The target is restriction alleviation protein Lar from Lachnospiraceae, or possibly one domain of it. The site spans helix, strand and loop residues, mixing charged, polar and hydrophobic side chains.

Target sequence: MRKEWIDIIPQIANDFDSIHQIKCPNCGKNEMEYIYIGDKKTKIGYLQIWCNECLKGIYVSRAVAPQNARFVTYDDDLKNIVPKYEFIEG

Starting binder, a nanobody: QVQLVETGGGLVQAGGSLRLSCVASGGSFSLFRVGWFRQAPGKERDFVAGIRWLGGSTYYQDSVKGRFTISRDNAKNTVYLQMNSLKPEDTAVYYCKAIVFPGSEPGVIEKVWGRGTLVTVSS

Structure prediction before any mutation:
């Protein structure tokens, strides 16, 4: 289960907007979303990927935000950016 | 209770254009995502286009990129879908879906669907 979620990362690496073409590995709906969260200067932080339909997702630590990825800093208020979701076991 | 009403559907010739509207009303809520989905006869309901309410960025199914444009009017809690260069395969019932933050607990979302509006594209 977690492997299918991790495999989304290479699928969107060349075009992050392509995540919206990907069906959720858990529920099969086109409701996938991602965000990189990290330090403003270094871009080092973590990546979250989740489904807005079933509210399952993963968290990937030690991720560096690519230049064209959706990115917010640790100073930003996340309450309207990332909904509460359950982590996939793995 | 949040309600969504779609308007703007109808019959149009191939190559033509339509503009759909979705109005969100009722209660206290904050919009998180609003999107358009469509269901053609005999098929599952499929994603068409969406807008992230914070920041206003948009995203599209590959089959409609360059032809359809999603936009919003924040003051009216309204989302639009401008559909250009319509093809017979675009014929479907178009549904608006909103994901909202309904209030008291941060990060908790609620999903709401509209009733749909029929778009028929004749050849």
């Amino acid at each position: 289960m977690r492997k299918e979620w991790i495999d989304i990362i290479p699928q969107i690496a060349n075009d992050f907007d392509s995540i919206h073409q990907i069906k959720c590995p858990n529920c099969g709906k086109n409701e996938m979303e991602y965000i990189y969260i990290g330090d403003k200067k270094t871009k080092i932080g973590y990546l979250q990927i989740w489904c807005n339909e079933c509210l399952k997702g993963i968290y990937v630590s030690r991720a560096v935000a690519p230049q064209n990825a959706r990115f917010v800093t640790y100073d930003d208020d996340l309450k309207n950016i990332v909904p509460k979701y359950e982590f996939i076991e793995g | 209770q949040v309600q969504l009403v779609e308007t703007g559907g109808g019959l149009v010739q191939a190559g033509g254009s339509l503009r759909l509207s979705c109005v969100a009303s009722g209660g206290s809520f904050s919009l998180f995502r609003v999107g358009w989905f469509r269901q053609a006869p005999g098929k599952e309901r499929d994603f068409v286009a969406g807008i992230r309410w914070l920041g206003g960025s948009t995203y599209y199914q590959d089959s409609v990129k360059g032809r359809f444009t999603i936009s919003r009017d924040n003051a009216k809690n309204t989302v639009y879908l401008q559909m250009n260069s319509l093809k017979p395969e675009d014929t479907a019932v178009y549904y608006c879906k909103a994901i909202v933050f309904p209030g008291s607990e941060p990060g908790v979302i609620e999903k709401v669907w509209g009733r749909g509006t029929l778009v028929t594209v004749s050849s």

All structures and binding outcomes here are computed predictions; nothing has been measured. Numbering is sequential along each chain, not by an antibody scheme. Each mutant is made from, and compared with, the best design so far, called the template.

## Mutant 1

In the binder's CDR3, Glu105 forms a salt bridge with target Lys84. What does p.Glu105Tyr do?

It is predicted to impair binding, and no reliable pose emerges. The starting interface may depend on this charge pair, which tyrosine cannot form.

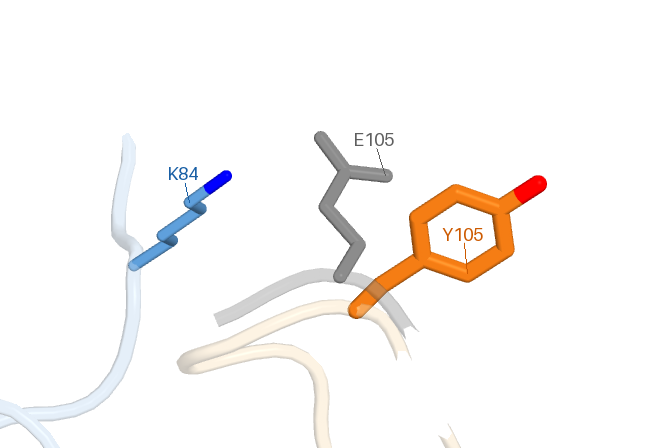
Close-up of p.Glu105Tyr near target Lys84, with the old side chain gray, the new one orange and target residues blue. Here and below, any dashes link polar atoms that lie close in one sampled model; the description keeps to bonds found in a majority of the models.

## Mutant 2

Binder Phe101, in CDR3, rests against target Asn80. How does p.Phe101Gln fare?

Predicted binding is greatly reduced, and the binder cannot be placed with confidence. Flexible, polar glutamine probably cannot replace the ring's broad packing surface.

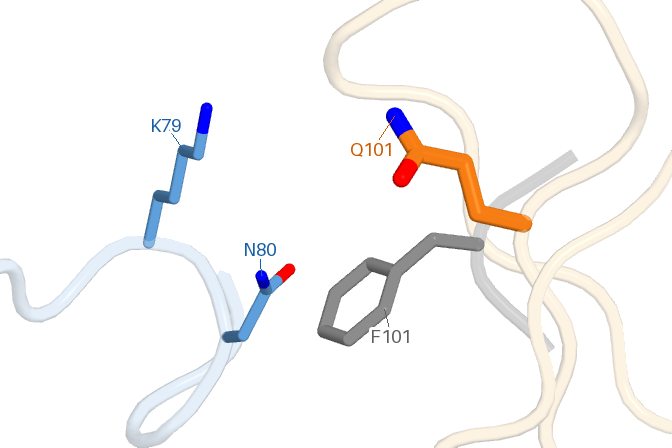
The p.Phe101Gln mutant laid onto the template's pose, with target Lys79 and Asn80.

## Mutant 3

In CDR2, binder Tyr59 lies against target His20. What follows from p.Tyr59Asp?

The predicted effect is negative, with no dependable pose. Aspartate is short and charged, so it likely forfeits the aromatic contact with histidine.

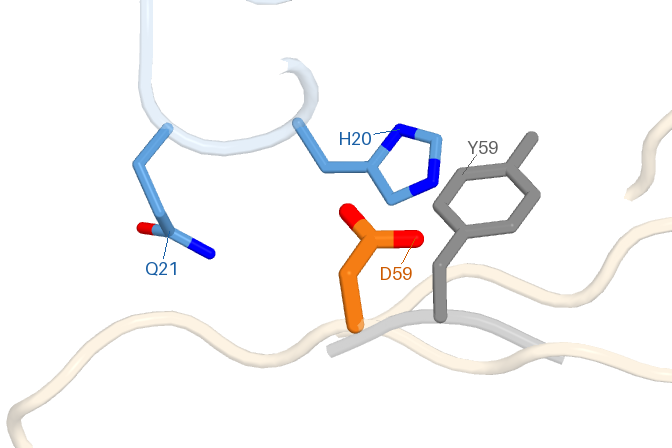
Close-up of p.Tyr59Asp with target His20 and Gln21.

## Mutant 4

Binder Lys111, in CDR3, touches target Glu53 and hydrogen-bonds to its backbone. What is the effect of p.Lys111His?

This substitution is predicted to improve binding and joins the template. His111 hydrogen-bonds to the backbone of target Asn52 instead, and binder Ile109 gains contact with that residue too. The shorter side chain may let the loop settle closer.

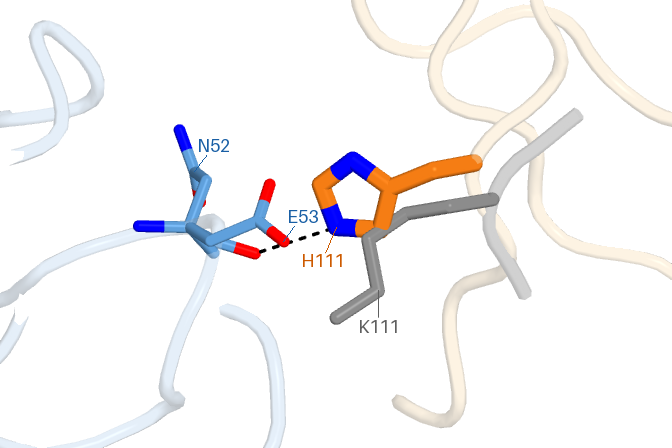
Close-up of p.Lys111His with target Asn52 and Glu53.

## Mutant 5

Binder Arg52, in CDR2, hydrogen-bonds to target His20, forms a salt bridge with target Glu33 and lies against the similarly charged target Arg70. How does p.Arg52Tyr compare?

Predicted binding is improved, and Tyr52 is carried forward. It packs against the same residues and hydrogen-bonds to His20 and Glu33, plausibly filling the space without repelling Arg70.

The pose also shifts, which may contribute. Binder Phe32 leaves target Asn80, Ile81 and Pro83 for Glu33, binder Arg33 gains a salt bridge with target Glu31, and binder Phe101 reaches target Ile81.

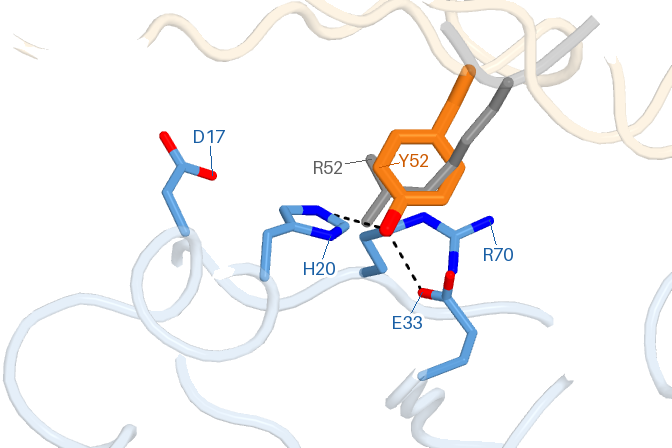
Close-up of p.Arg52Tyr with target Asp17, His20, Glu33 and Arg70.

## Mutant 6

In this template, binder Glu105 has no lasting target contact. What happens with p.Glu105Asn?

Predicted binding is essentially unchanged, so Glu105 stays. Asn105 only grazes target Lys84, while the backbone of binder Pro106 gains a hydrogen bond to it. Apparently there is little to lose here without a steady salt bridge.

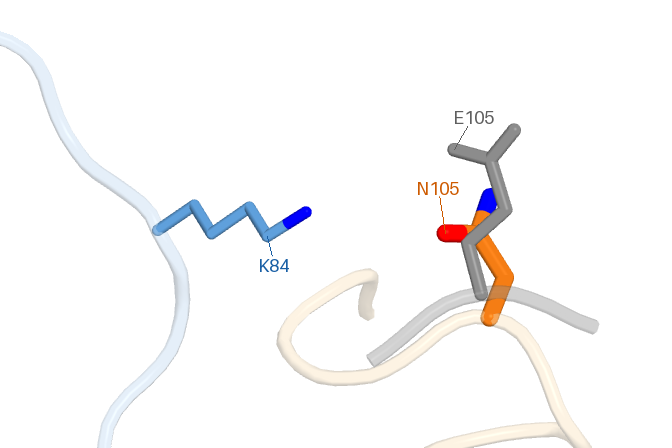
Close-up of p.Glu105Asn with target Lys84.

## Mutant 7

Binder Ser57, in CDR2, does not consistently touch the target. What does p.Ser57Asp do?

The predicted effect is about neutral, and the template keeps serine. Asp57 forms a salt bridge with target Arg70, but losses elsewhere may offset it: binder Tyr59 leaves target Asp17, and binder Gly107 loses a backbone hydrogen bond with target Lys79.

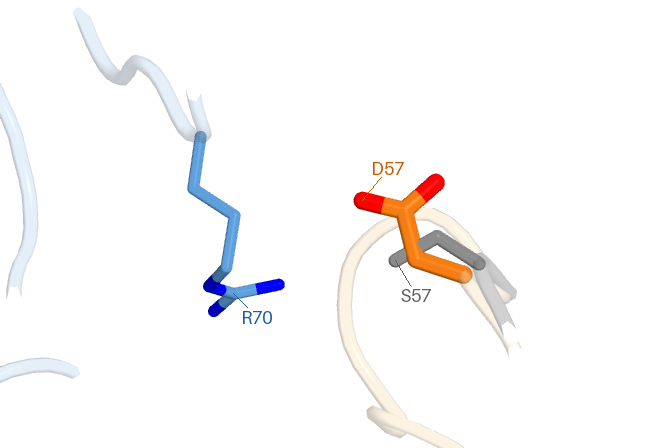
Close-up of p.Ser57Asp with target Arg70.

## Mutant 8

In CDR1, binder Phe32 sits against target Glu33. How does p.Phe32Trp fare?

It is predicted to impair binding. Yet Trp32 still touches Glu33, reaches target Trp50 and Ile81, and hydrogen-bonds to the Ile81 backbone. These added contacts do not explain the result.

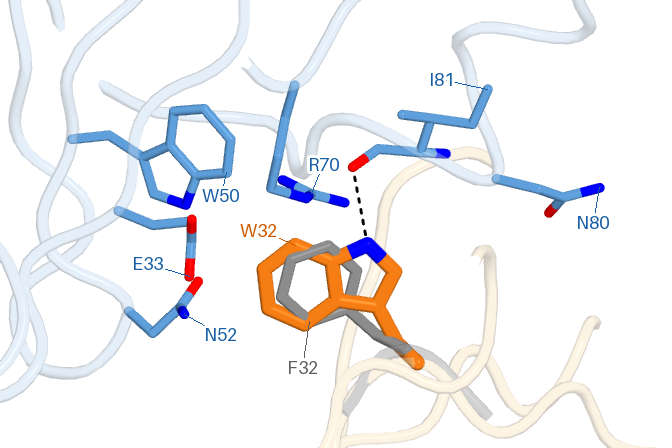
Close-up of p.Phe32Trp with target residues including Glu33, Trp50 and Ile81.

## Mutant 9

Binder Arg33, in CDR1, touches target His20 and forms salt bridges with target Glu31 and Glu33. What follows from p.Arg33Glu?

The predicted effect is strongly negative, leaving no trustworthy pose. Reversing the charge probably turns attraction to the target's glutamates into repulsion.

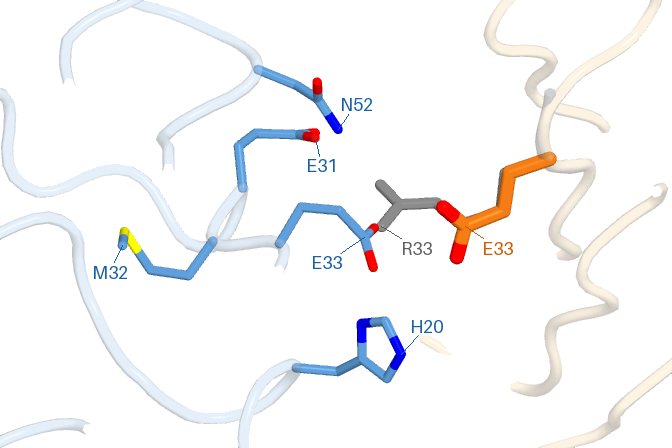
The p.Arg33Glu mutant laid onto the template's pose, near target His20, Glu31 and Glu33.

## Mutant 10

With binder Arg33 making those same contacts, what does p.Arg33Ala do?

Predicted binding is sharply reduced, and the binder's placement is again uncertain. Alanine brings no repulsion, which suggests that losing the long, positive side chain is costly in itself.

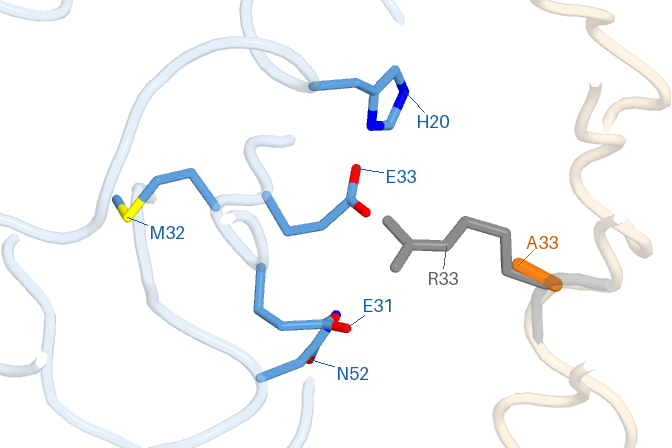
The p.Arg33Ala mutant laid onto the template's pose, near target His20, Glu31 and Glu33.

## Mutant 11

Binder Ile99, in CDR3, presses against target Asn52. What is the effect of p.Ile99Met?

The substitution is predicted to impair binding severely. Met99 still touches Asn52, but binder Ile109 loses contact with target Asn52 and Leu55. A new hydrogen bond from binder Arg33 to target His20 and a salt bridge from binder Glu105 to target Lys84 do not compensate. Isoleucine's branched shape may brace the loop.

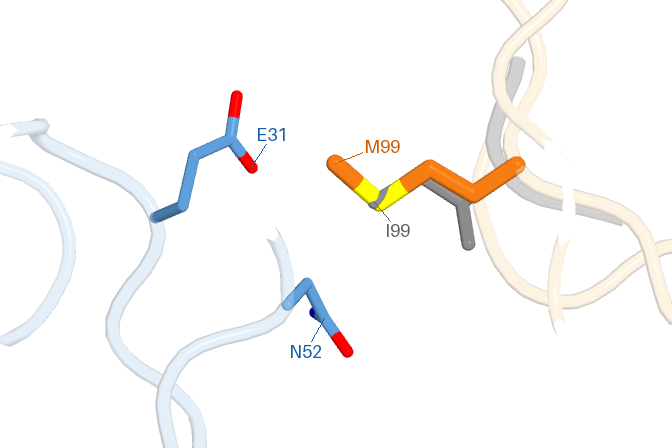
Close-up of p.Ile99Met with target Glu31 and Asn52.

## Mutant 12

The template's Arg33 still contacts target His20 and pairs with target Glu31 and Glu33. How does p.Arg33Lys compare?

The predicted effect is positive, and Lys33 enters the template. It retains only the salt bridge with Glu33, while binder Phe32 gains target Trp50 and binder Tyr59 loses target Asp17. Lysine may supply the needed charge with less crowding.

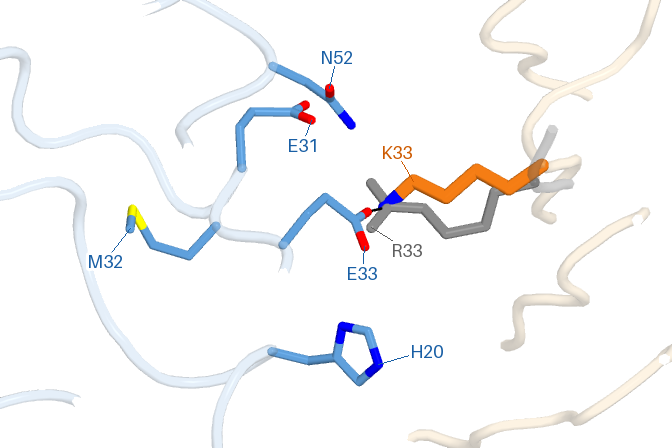
Close-up of p.Arg33Lys near target His20, Glu31 and Glu33.

## Mutant 13

In the new template, binder Glu105 forms a salt bridge with target Lys84. What does p.Glu105Tyr do in this setting?

Predicted binding is about the same, and Glu105 remains. Tyr105 finds no stable partner on the target. The contrast with mutant 1 suggests that the remodelled interface relies less on this salt bridge.

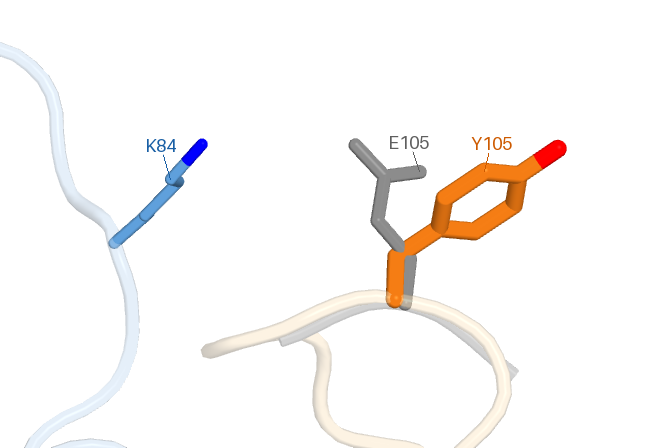
Close-up of p.Glu105Tyr with target Lys84.

## Mutant 14

Binder Tyr52 nestles among target His20, Glu33 and Arg70, hydrogen-bonding to Glu33. What happens with p.Tyr52Glu?

Predicted binding is reduced. Glu52 forms a salt bridge with Arg70 and hydrogen-bonds to His20, but lies near the negative Glu33, where repulsion may outweigh those gains. Elsewhere, binder Ser30 gains a hydrogen bond to target Asn80, and binder Leu54 loses target Ile81.

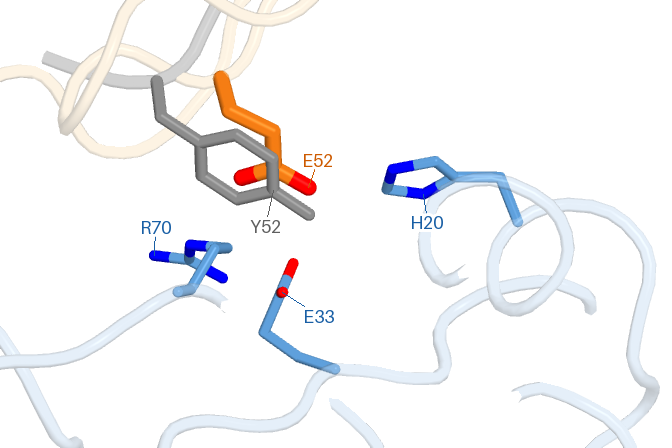
Close-up of p.Tyr52Glu with target His20, Glu33 and Arg70.

## Mutant 15

Binder Gly103, in CDR3, makes no persistent target contact. What follows from p.Gly103Glu?

The predicted effect is roughly neutral, so glycine is kept. Binder Ser30 gains a hydrogen bond to target Asn80, but Glu103 stays clear of the target, probably facing solvent.

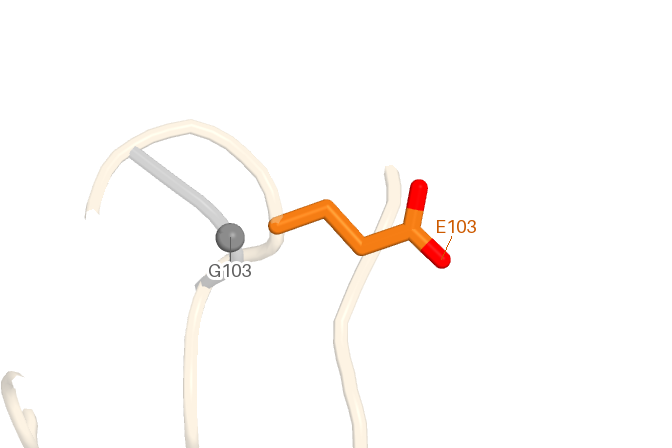
Close-up of p.Gly103Glu, with no target residue near enough to draw.

## Mutant 16

Binder Tyr52 still touches target His20, Glu33 and Arg70, with its hydrogen bond to Glu33. How does p.Tyr52Leu fare?

Leucine is predicted to impair binding. It touches Glu33 and Arg70 but loses His20 and the hydrogen bond, although binder Tyr59 regains target Asp17. Being uncharged seems insufficient here; tyrosine's ring and hydroxyl likely matter too.

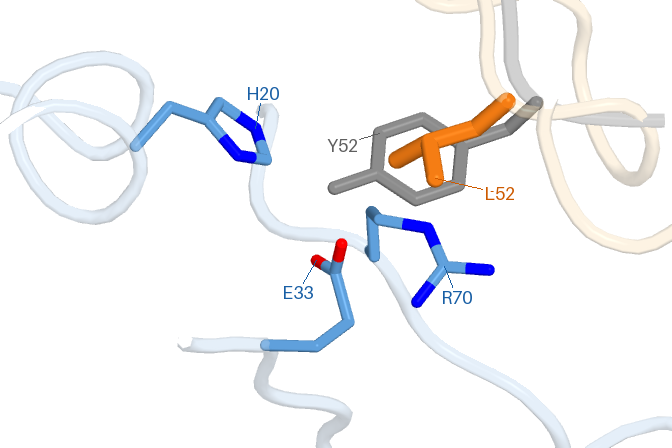
Close-up of p.Tyr52Leu with target His20, Glu33 and Arg70.

## What this target wants

The best design is mutant 12, which carries p.Arg33Lys, p.Arg52Tyr and p.Lys111His. Its predicted binding is greatly improved over the start, and its interface is modelled with confidence.

Final sequence: QVQLVETGGGLVQAGGSLRLSCVASGGSFSLFKVGWFRQAPGKERDFVAGIYWLGGSTYYQDSVKGRFTISRDNAKNTVYLQMNSLKPEDTAVYYCKAIVFPGSEPGVIEHVWGRGTLVTVSS

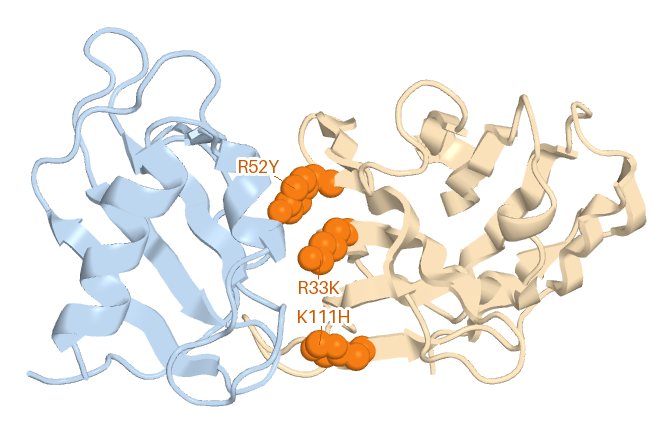
The final complex, with the target pale blue, the binder pale orange and side chains that differ from the start as orange spheres.

The predictions favor a positive charge at binder position 33, facing target Glu33, with lysine ahead of arginine. At binder position 52, between the opposite charges of target Glu33 and Arg70, they favor a neutral, hydrogen-bonding aromatic: tyrosine outranks arginine, glutamate and leucine.

In the binder's CDR3, they favor His111 and branched Ile99 beside target Asn52, and aromatic Phe101 along target Asn80 to Pro83. Binder Phe32 and Tyr59 also outrank their tested replacements. Binder Lys97 pairs with target Glu31, and binder Ile109 touches target Asn52, Leu55 and Pro83, but neither is tested by substitution.

The predictions argue against removing or reversing the charge at binder position 33, trading the rings at 59 and 101 for smaller polar groups, and placing tryptophan at 32 or methionine at 99. Added acids at binder positions 57 and 103 bring no clear predicted gain, and the value of binder Glu105 appears to depend on the rest of the interface.